Engineer: The site on this NGN domain-containing protein from Cytophagales mixes aromatic and aliphatic side chains with arginines and exposed backbone. A binder has to cover a greasy surface while accommodating polar groups that would otherwise face water.

The target sequence is: MNTFFKQNPNWYAVYTRSRAEKKLHTLLVQKKVECFLPLKKTLSQRTDRKKTIELPLIPSYLFVRITEKEHFDVLNTPGAVCYVRFDGQPAAIPDEQIDYLRQIIINEPRDLTVQYDNFSRGDMVEVRSGPLKGIKAEVIQIRGKERLLLRFESLGYCVHVELPAEELMAYRELAAS

The starting design, a 63-residue minibinder, is: DPYEMFMSFAKEAVRRYPTDEKAALAFVSKKLKELLAQGIIDKLDFIKYNEMAEFYHLLNGRQ

Structure prediction before any mutation:
């Protein structure tokens, strides 16, 4: 029994070759691998016409939901390089974190930003209204504005979006001691 | 054909070192370093094939 991957499906991140994310996604779908490639709509102005294109939100990464049965076949797909690891093993990503990212992307909130994680811990909150209602995540402040923050710790990236204060609710889980 | 070369190395490593994962991976990595130095594979293929070798041995060396 392979101890790197759990028996039940879990989300993992795959590092990809530059600009191979969409091709890898297509090939994995053809292999019937559940995967998620977060895309960001971007306005292109290469000519006299403006054009909306979709680029990977987190360049060179793609998410897969797999068990130990699929892990070799994922790597044996053109464009895949390796699994993102934590403490020597492929790092499982909680389902809810992937679900929250989907919710953020589908609702196209203003000022969606992806960057290397360099933030101190913020308070945990729950969004109480608006299109992001129900997301439980950190809140940070940037230049006087509160932003909802999702940390992808194994990747070293975070995703944050501007959110009006009235859509937030402080959420604290009781600490186990 | 780098993939076929890799598969040959991975299969040989399991055959030589069926229970010694560390030795098996060192064997494959040495062969892959030679391919990298010759320009047959690039750095990303080197990373990919080393990870694939680890998983290949895990699946086939524990039979």
């Amino acid at each position: 029994m392979n101890t790197f991957f759990k028996q039940n499906p879990n989300w993992y991140a795959v590092y990809t070759r530059s600009r191979a994310e969409k091709k890898l996604h297509t090939l994995l779908v053809q292999k019937k691998v559940e995967c998620f490639l977060p895309l960001k709509k971007t306005l292109s102005q290469r000519t006299d016409r403006k054009k909306t294109i979709e680029l990977p939100l987190i360049p060179s990464y793609l998410f897969v939901r797999i068990t130990e049965k699929e892990h070799f076949d994922v790597l044996n797909t053109p464009g895949a390089v390796c699994y993102v690891r934590f403490d020597g093993q492929p790092a499982a990503i909680p389902d809810e974190q992937i679900d929250y990212l989907r919710q953020i992307i589908i609702n196209e909130p203003r000022d969606l930003t992806v960057q290397y994680d360099n933030f101190s811990r913020g308070d945990m909150v729950e969004v109480r209204s608006g299109p992001l209602k129900g997301i439980k995540a950190e809140v940070i402040q940037i230049r006087g504005k509160e932003r909802l923050l999702l940390r992808f710790e194994s990747l070293g990236y975070c995703v944050h979006v501007e959110l009006p204060a009235e859509e937030l609710m402080a959420y604290r889980e009781l600490a186990a001691s | 054909d780098p993939y076929e070369m890799f598969m040959s190395f991975a299969k040989e490593a399991v055959r030589r070192y069926p229970t010694d994962e560390k030795a098996a991976l060192a064997f494959v990595s040495k062969k892959l370093k030679e391919l990298l130095a010759q320009g047959i594979i690039d750095k990303l293929d080197f990373i990919k094939y080393n990870e694939m070798a680890e998983f290949y041995h895990l699946l086939n060396g524990r039979q």

How do the two meet?

Analyst: Every structure and every effect on binding described here is computed, not measured. The binder lays its third helix across the site. Its I47, M52, F55, Y56, L58 and L59 cover a surface that includes the target's F4, H71, F72, L75, V81 and C82. Binder D42 and D45 pair with target R17, binder E51 and E54 pair with target R85, and binder K48 hydrogen-bonds to the target's backbone.

Engineer: Each round makes a replacement in the current lead, the best design so far, and is judged against it. What does L58K do?

Analyst: The modelled interaction gets stronger, and K58 is carried forward. On helix 3, both leucine and lysine lie against target F4, so the contacts don't explain the gain. Possibly lysine's carbon chain supplies the packing while its charged tip is more comfortable in water.

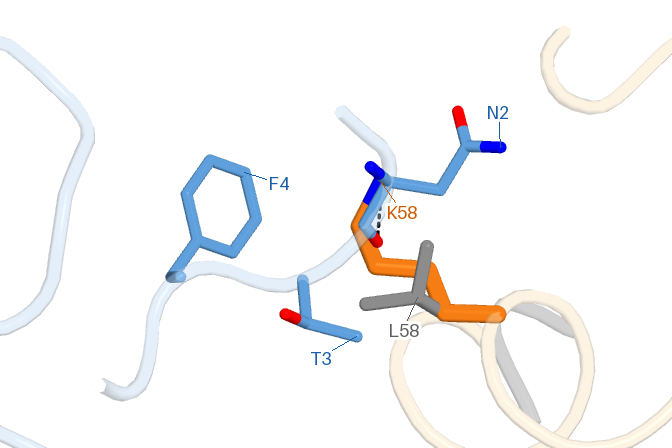
L58K beside target N2, T3 and F4, with the old side chain in gray, the new one in orange and target residues in blue. Dashes in these pictures mark polar contacts in a single prediction; the description keeps to bonds found in a majority of the models.

Engineer: What about Y3R, in the binder's first helix?

Analyst: Predicted affinity increases, and R3 joins the current lead. Tyrosine rests against target N76 and hydrogen-bonds to it, whereas arginine keeps only the hydrogen bond. Binder F55 also loses touch with target F4. No added contact accounts for the result, so the benefit may come from removing the aromatic ring.

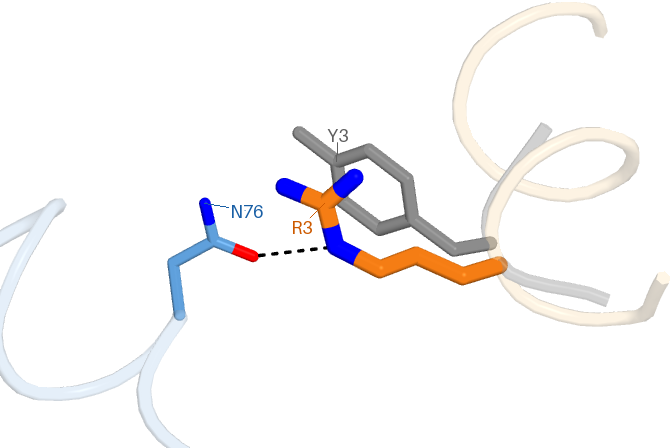
Y3R shown with target N76.

Engineer: How does E51M fare, in the middle of helix 3?

Analyst: It brings a large predicted loss, so E51 stays. The glutamate sits against target L75 and C82, hydrogen-bonds to the backbone of Y83 and forms a salt bridge with R85. With methionine, the binder can't be placed reliably on the target. The likely cause is that methionine offers packing but cannot stand in for the carboxylate.

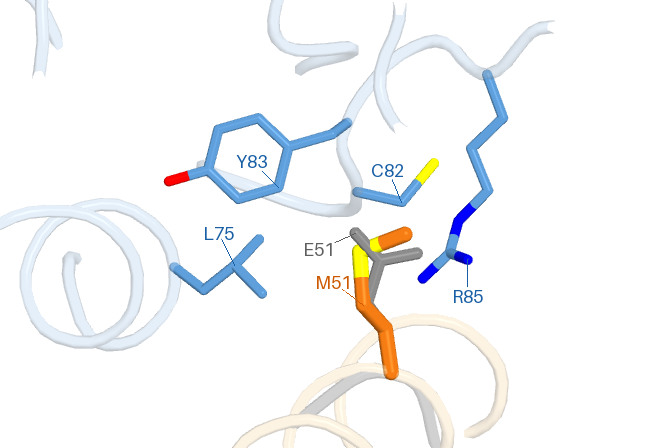
E51M laid onto the current lead's pose, with target L75, C82, Y83 and R85.

Engineer: And E54I, a turn further along?

Analyst: That variant is predicted to bind far more weakly and is dropped. Binder E54 also forms a salt bridge with target R85, which isoleucine cannot do, and the variant's binding position is uncertain. This suggests that E51 alone doesn't satisfy the arginine, whose broad charged group can engage several partners.

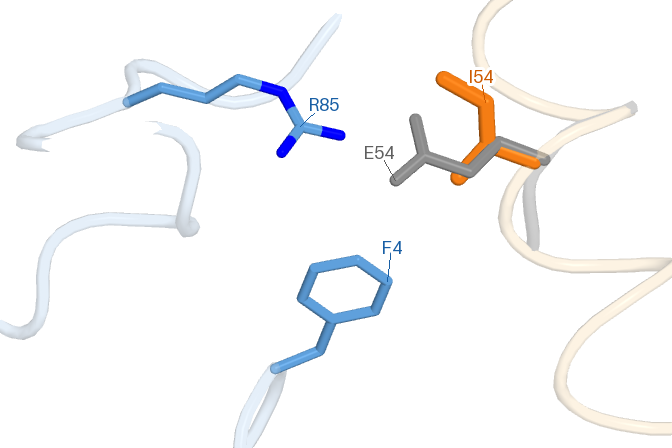
E54I near target F4 and R85.

Engineer: What happens with K48V?

Analyst: Predicted affinity decreases sharply, and the current lead keeps K48. The lysine reaches from helix 3 along target V81 and hydrogen-bonds to the backbone of target L75, T77 and A80. No dependable complex emerges with valine. Its short side chain donates no hydrogen bonds, which probably leaves those backbone carbonyls without a partner.

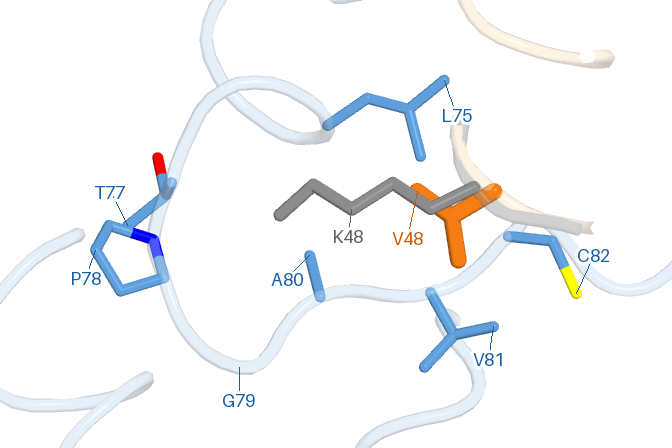
K48V superimposed on the current lead's pose, with target L75, T77, P78, G79, A80, V81 and C82.

Engineer: Near the end of that helix, what does L59F give?

Analyst: A much weaker modelled interaction, so it isn't kept. In the current lead, leucine touches target T3, H71 and F72. Phenylalanine retains H71 and reaches E68, but leaves T3 and F72. Meanwhile binder F55 regains target F4, and binder K58 loses target T3. The rigid ring may be unable to settle against F72 as leucine does.

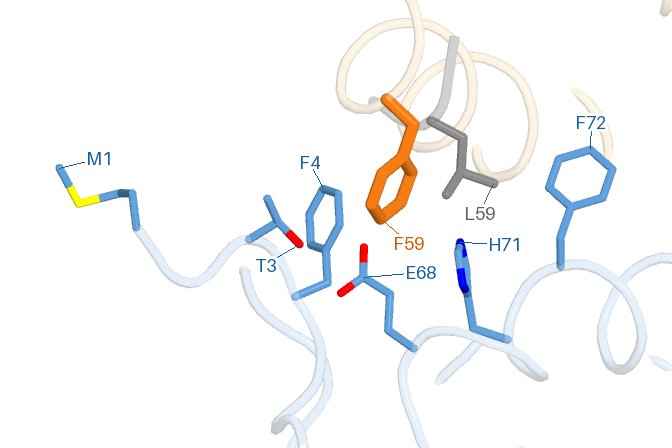
L59F among target M1, T3, F4, E68, H71 and F72.

Engineer: How does I47L compare?

Analyst: It is expected to be a weaker binder, and I47 remains. From helix 3, isoleucine contacts target V81 and C82, while leucine reaches only V81. These side chains have the same atoms, so shape is the likely issue: branching close to the backbone seems to fit this target strand better.

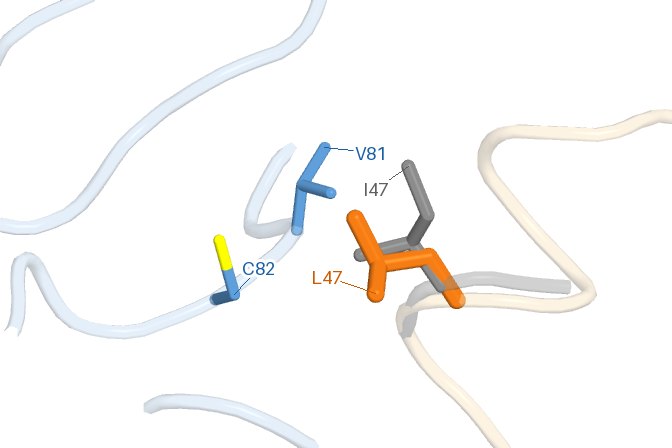
I47L against target V81 and C82.

Engineer: What comes of L59M?

Analyst: The design is predicted to bind more tightly and becomes the current lead. Methionine keeps leucine's contacts with target H71 and F72. Both it and binder K58 give up target T3, and binder F55 regains target F4. Those shifts also occur with phenylalanine, so a better explanation may be that a flexible, unbranched chain fits here while staying against F72.

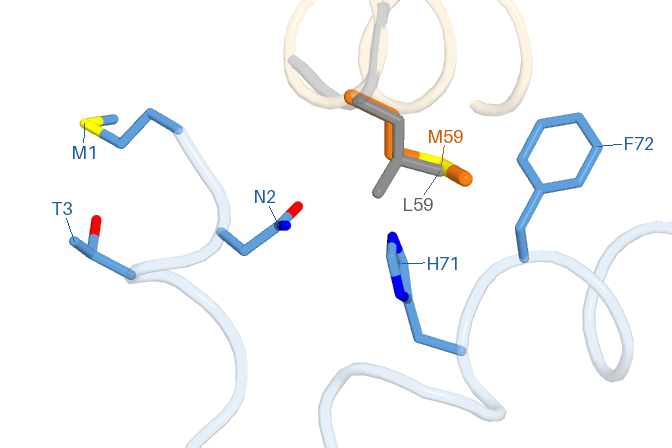
L59M with target M1, N2, T3, H71 and F72.

Engineer: And M59E at the same position?

Analyst: Predicted affinity decreases, so methionine stays. Glutamate hydrogen-bonds to target H71 and touches N2, but gives up methionine's packing against H71 and F72. A new hydrogen bond apparently doesn't repay that nonpolar contact. Both replacements that fare worse here lose touch with F72.

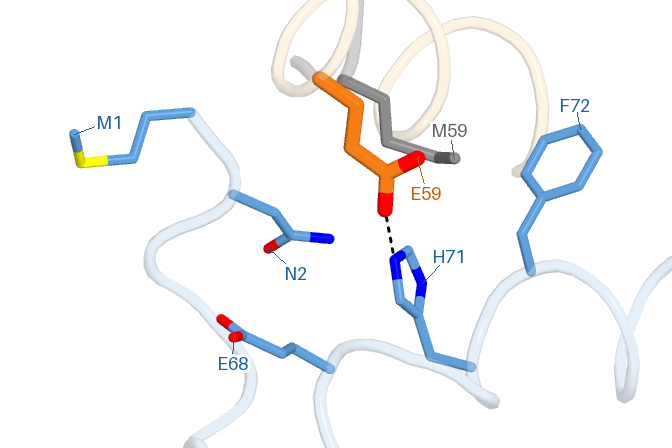
M59E with target M1, N2, E68, H71 and F72.

Engineer: What does E34K do, on helix 2?

Analyst: The modelled interaction is essentially unchanged, and the current lead stands. Neither glutamate nor lysine makes a lasting contact with the target, which is probably why even a charge reversal passes unnoticed.

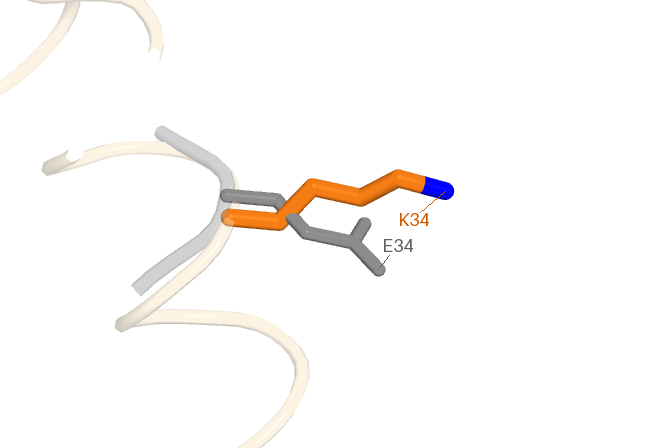
E34K, with no target residue close enough to be drawn.

Engineer: How about Q63I, at the binder's C-terminus?

Analyst: The predicted loss is large, and Q63 is retained. Glutamine only grazes target M1, and isoleucine has no persistent contact with the target. That small difference doesn't explain an effect of this size.

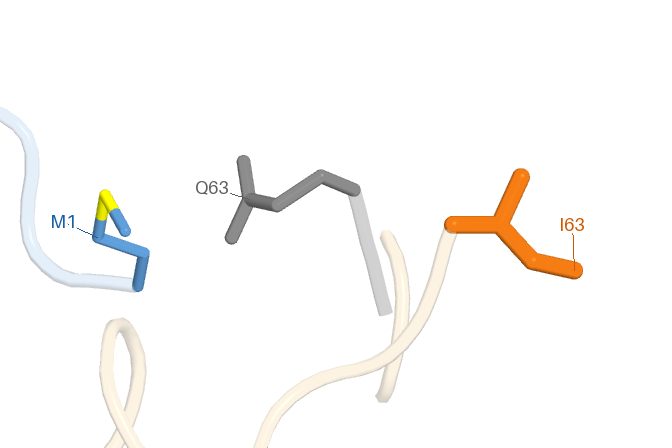
Q63I near target M1.

Engineer: What is the result for E51F?

Analyst: It is expected to be a far weaker binder and is set aside. The bound arrangement becomes too uncertain to assign contacts to the ring. Phenylalanine can reproduce neither glutamate's bond to the target's Y83 backbone nor its pairing with R85. As with methionine, hydrophobic surface seems a poor trade for those interactions.

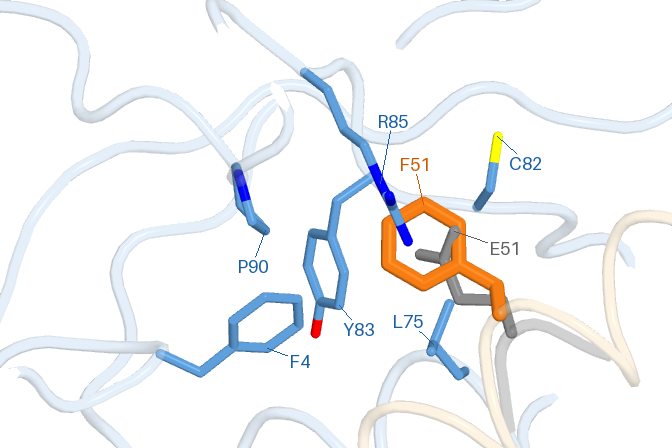
E51F among target F4, L75, C82, Y83, R85 and P90.

Engineer: And next door, M52F?

Analyst: The modelled interaction gets much weaker, so M52 stays. Methionine nestles against target F72, L75 and N76, whereas the phenylalanine variant has no trustworthy placement. Both residues are hydrophobic, so I infer that the space suits a slender, bendable chain and cannot take a broad ring.

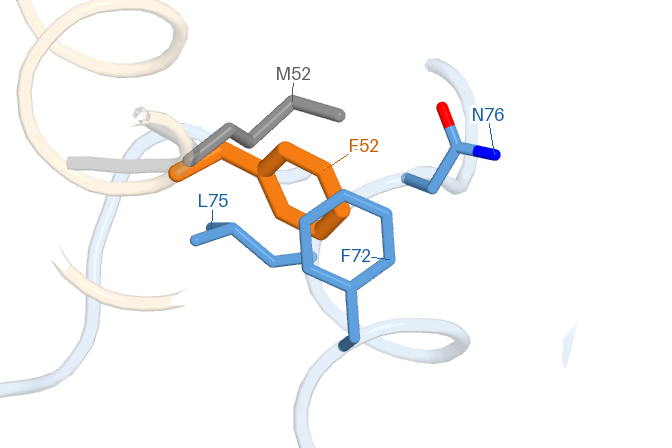
M52F overlaid on the current lead's pose, with target F72, L75 and N76.

Engineer: What does D45E do, near the start of helix 3?

Analyst: The variant is predicted to bind more weakly and isn't carried forward. Aspartate forms a salt bridge with target R17, but glutamate hardly reaches it, although binder K58 picks up a contact with target N2. The charge is the same, so the extra methylene probably puts the carboxylate out of position.

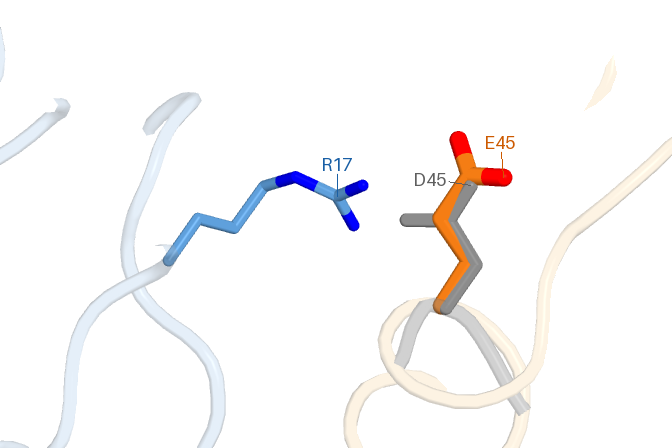
D45E beside target R17.

Engineer: How does the round with K11R turn out?

Analyst: Predicted affinity stays about level, and K11 remains. This helix 1 position has no stable contact with the target as either lysine or arginine, and the replacement preserves its positive charge.

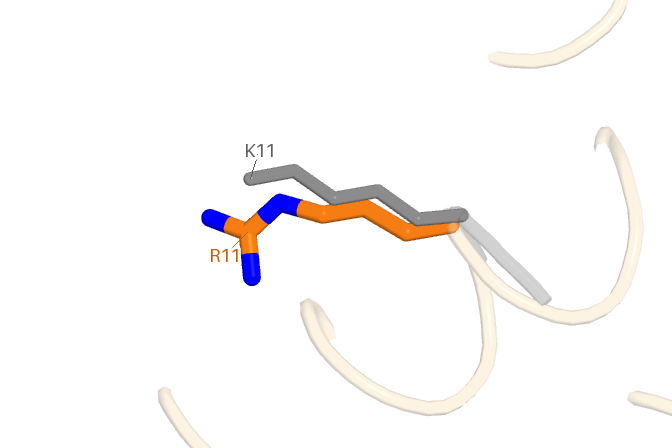
K11R, with no target residue near enough to show.

Engineer: What about R3S?

Analyst: There is no appreciable predicted gain or loss, so the current lead keeps R3. Arginine's hydrogen bond to target N76 gives way to a glancing touch from serine, and binder K58 gains contact with target T3. The bond therefore looks dispensable, which fits the idea that Y3R helps mainly by removing tyrosine.

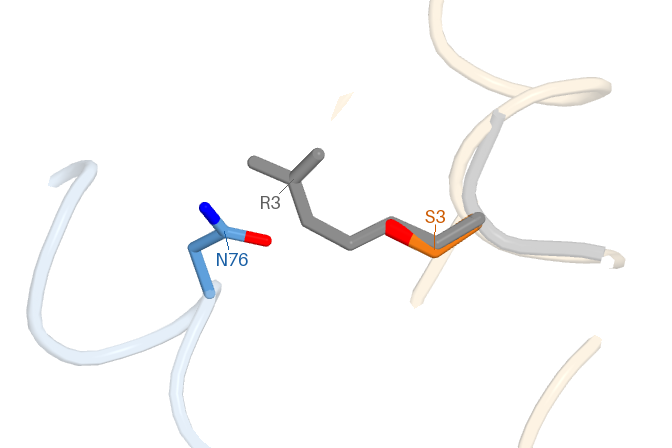
R3S shown with target N76.

Engineer: What happens with E51S?

Analyst: Predicted affinity decreases steeply, and E51 is kept. Serine is polar, but it is short and uncharged, and the variant finds no convincing bound position. Since small, flexible and aromatic replacements all fare badly, bulk alone is an unlikely cause. The position seems to need glutamate's reach and charge to engage target R85 and the Y83 backbone.

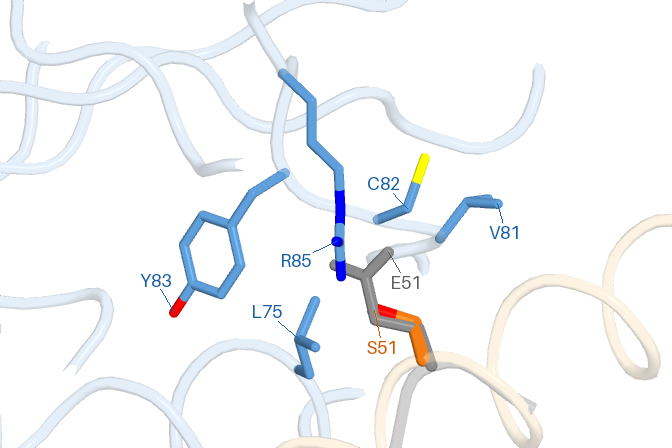
E51S placed on the current lead's pose, with target L75, V81, C82, Y83 and R85.

Engineer: And Y56F, also on helix 3?

Analyst: It is expected to bind about as well, and Y56 stays. Either ring rests against target F72, suggesting that the ring provides the contact and the hydroxyl adds little.

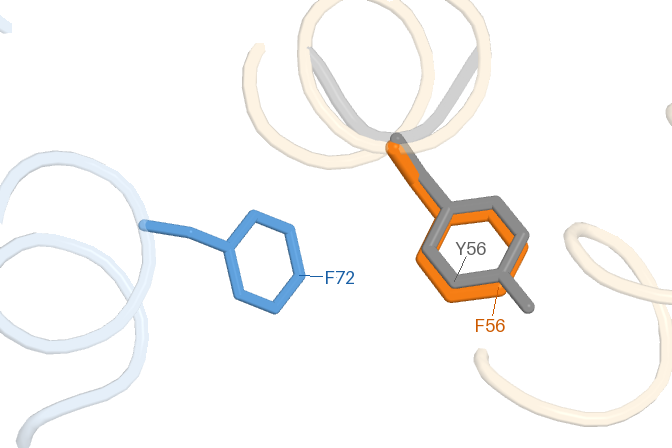
Y56F against target F72.

Engineer: Which design comes out best overall?

Analyst: The one carrying Y3R/L58K/L59M. It is predicted to bind far more tightly than the starting design, and its interface is modelled with confidence.

Its sequence is: DPREMFMSFAKEAVRRYPTDEKAALAFVSKKLKELLAQGIIDKLDFIKYNEMAEFYHKMNGRQ

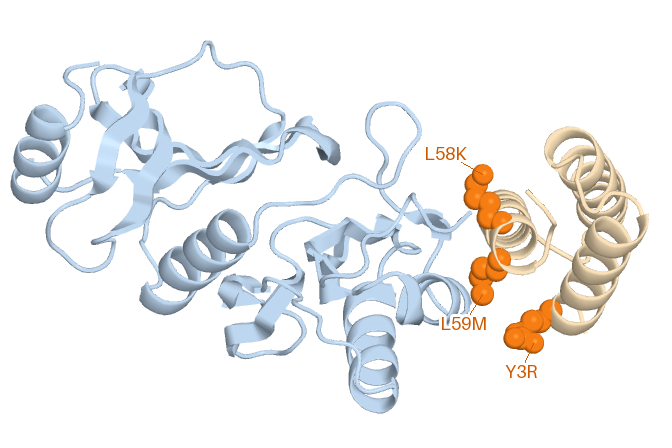
The whole final complex, with the target in pale blue, the binder in pale orange and the Y3R/L58K/L59M side chains as orange spheres.

Engineer: So what does this target want from a binder?

Analyst: The predictions favor a helix with precisely placed charges. On the binder, that means glutamate at 51 for target R85 and the Y83 backbone, glutamate at 54 for R85, and lysine at 48 for the backbone of target L75, T77 and A80. Aspartate suits position 45 better than glutamate for pairing with target R17.

Around those charges, they favor nonpolar side chains of particular shapes: isoleucine at 47 against target V81 and C82, methionine at 52 against F72 and L75, and methionine at 59 against H71 and F72. Tyrosine and phenylalanine both serve at 56. Binder F55 sits among the target's aromatics, and binder D42 and L44 meet R17, though no replacement tests these. At the edges, lysine is preferred to leucine at 58, and arginine or serine to tyrosine at 3.

The predictions argue against uncharged replacements at 48, 51 and 54, phenylalanine at 52 or 59, glutamate at 59 and, for unclear reasons, isoleucine at 63. They favor nonpolar contact where it fits the surface and leaves the target's arginines and exposed backbone with polar partners.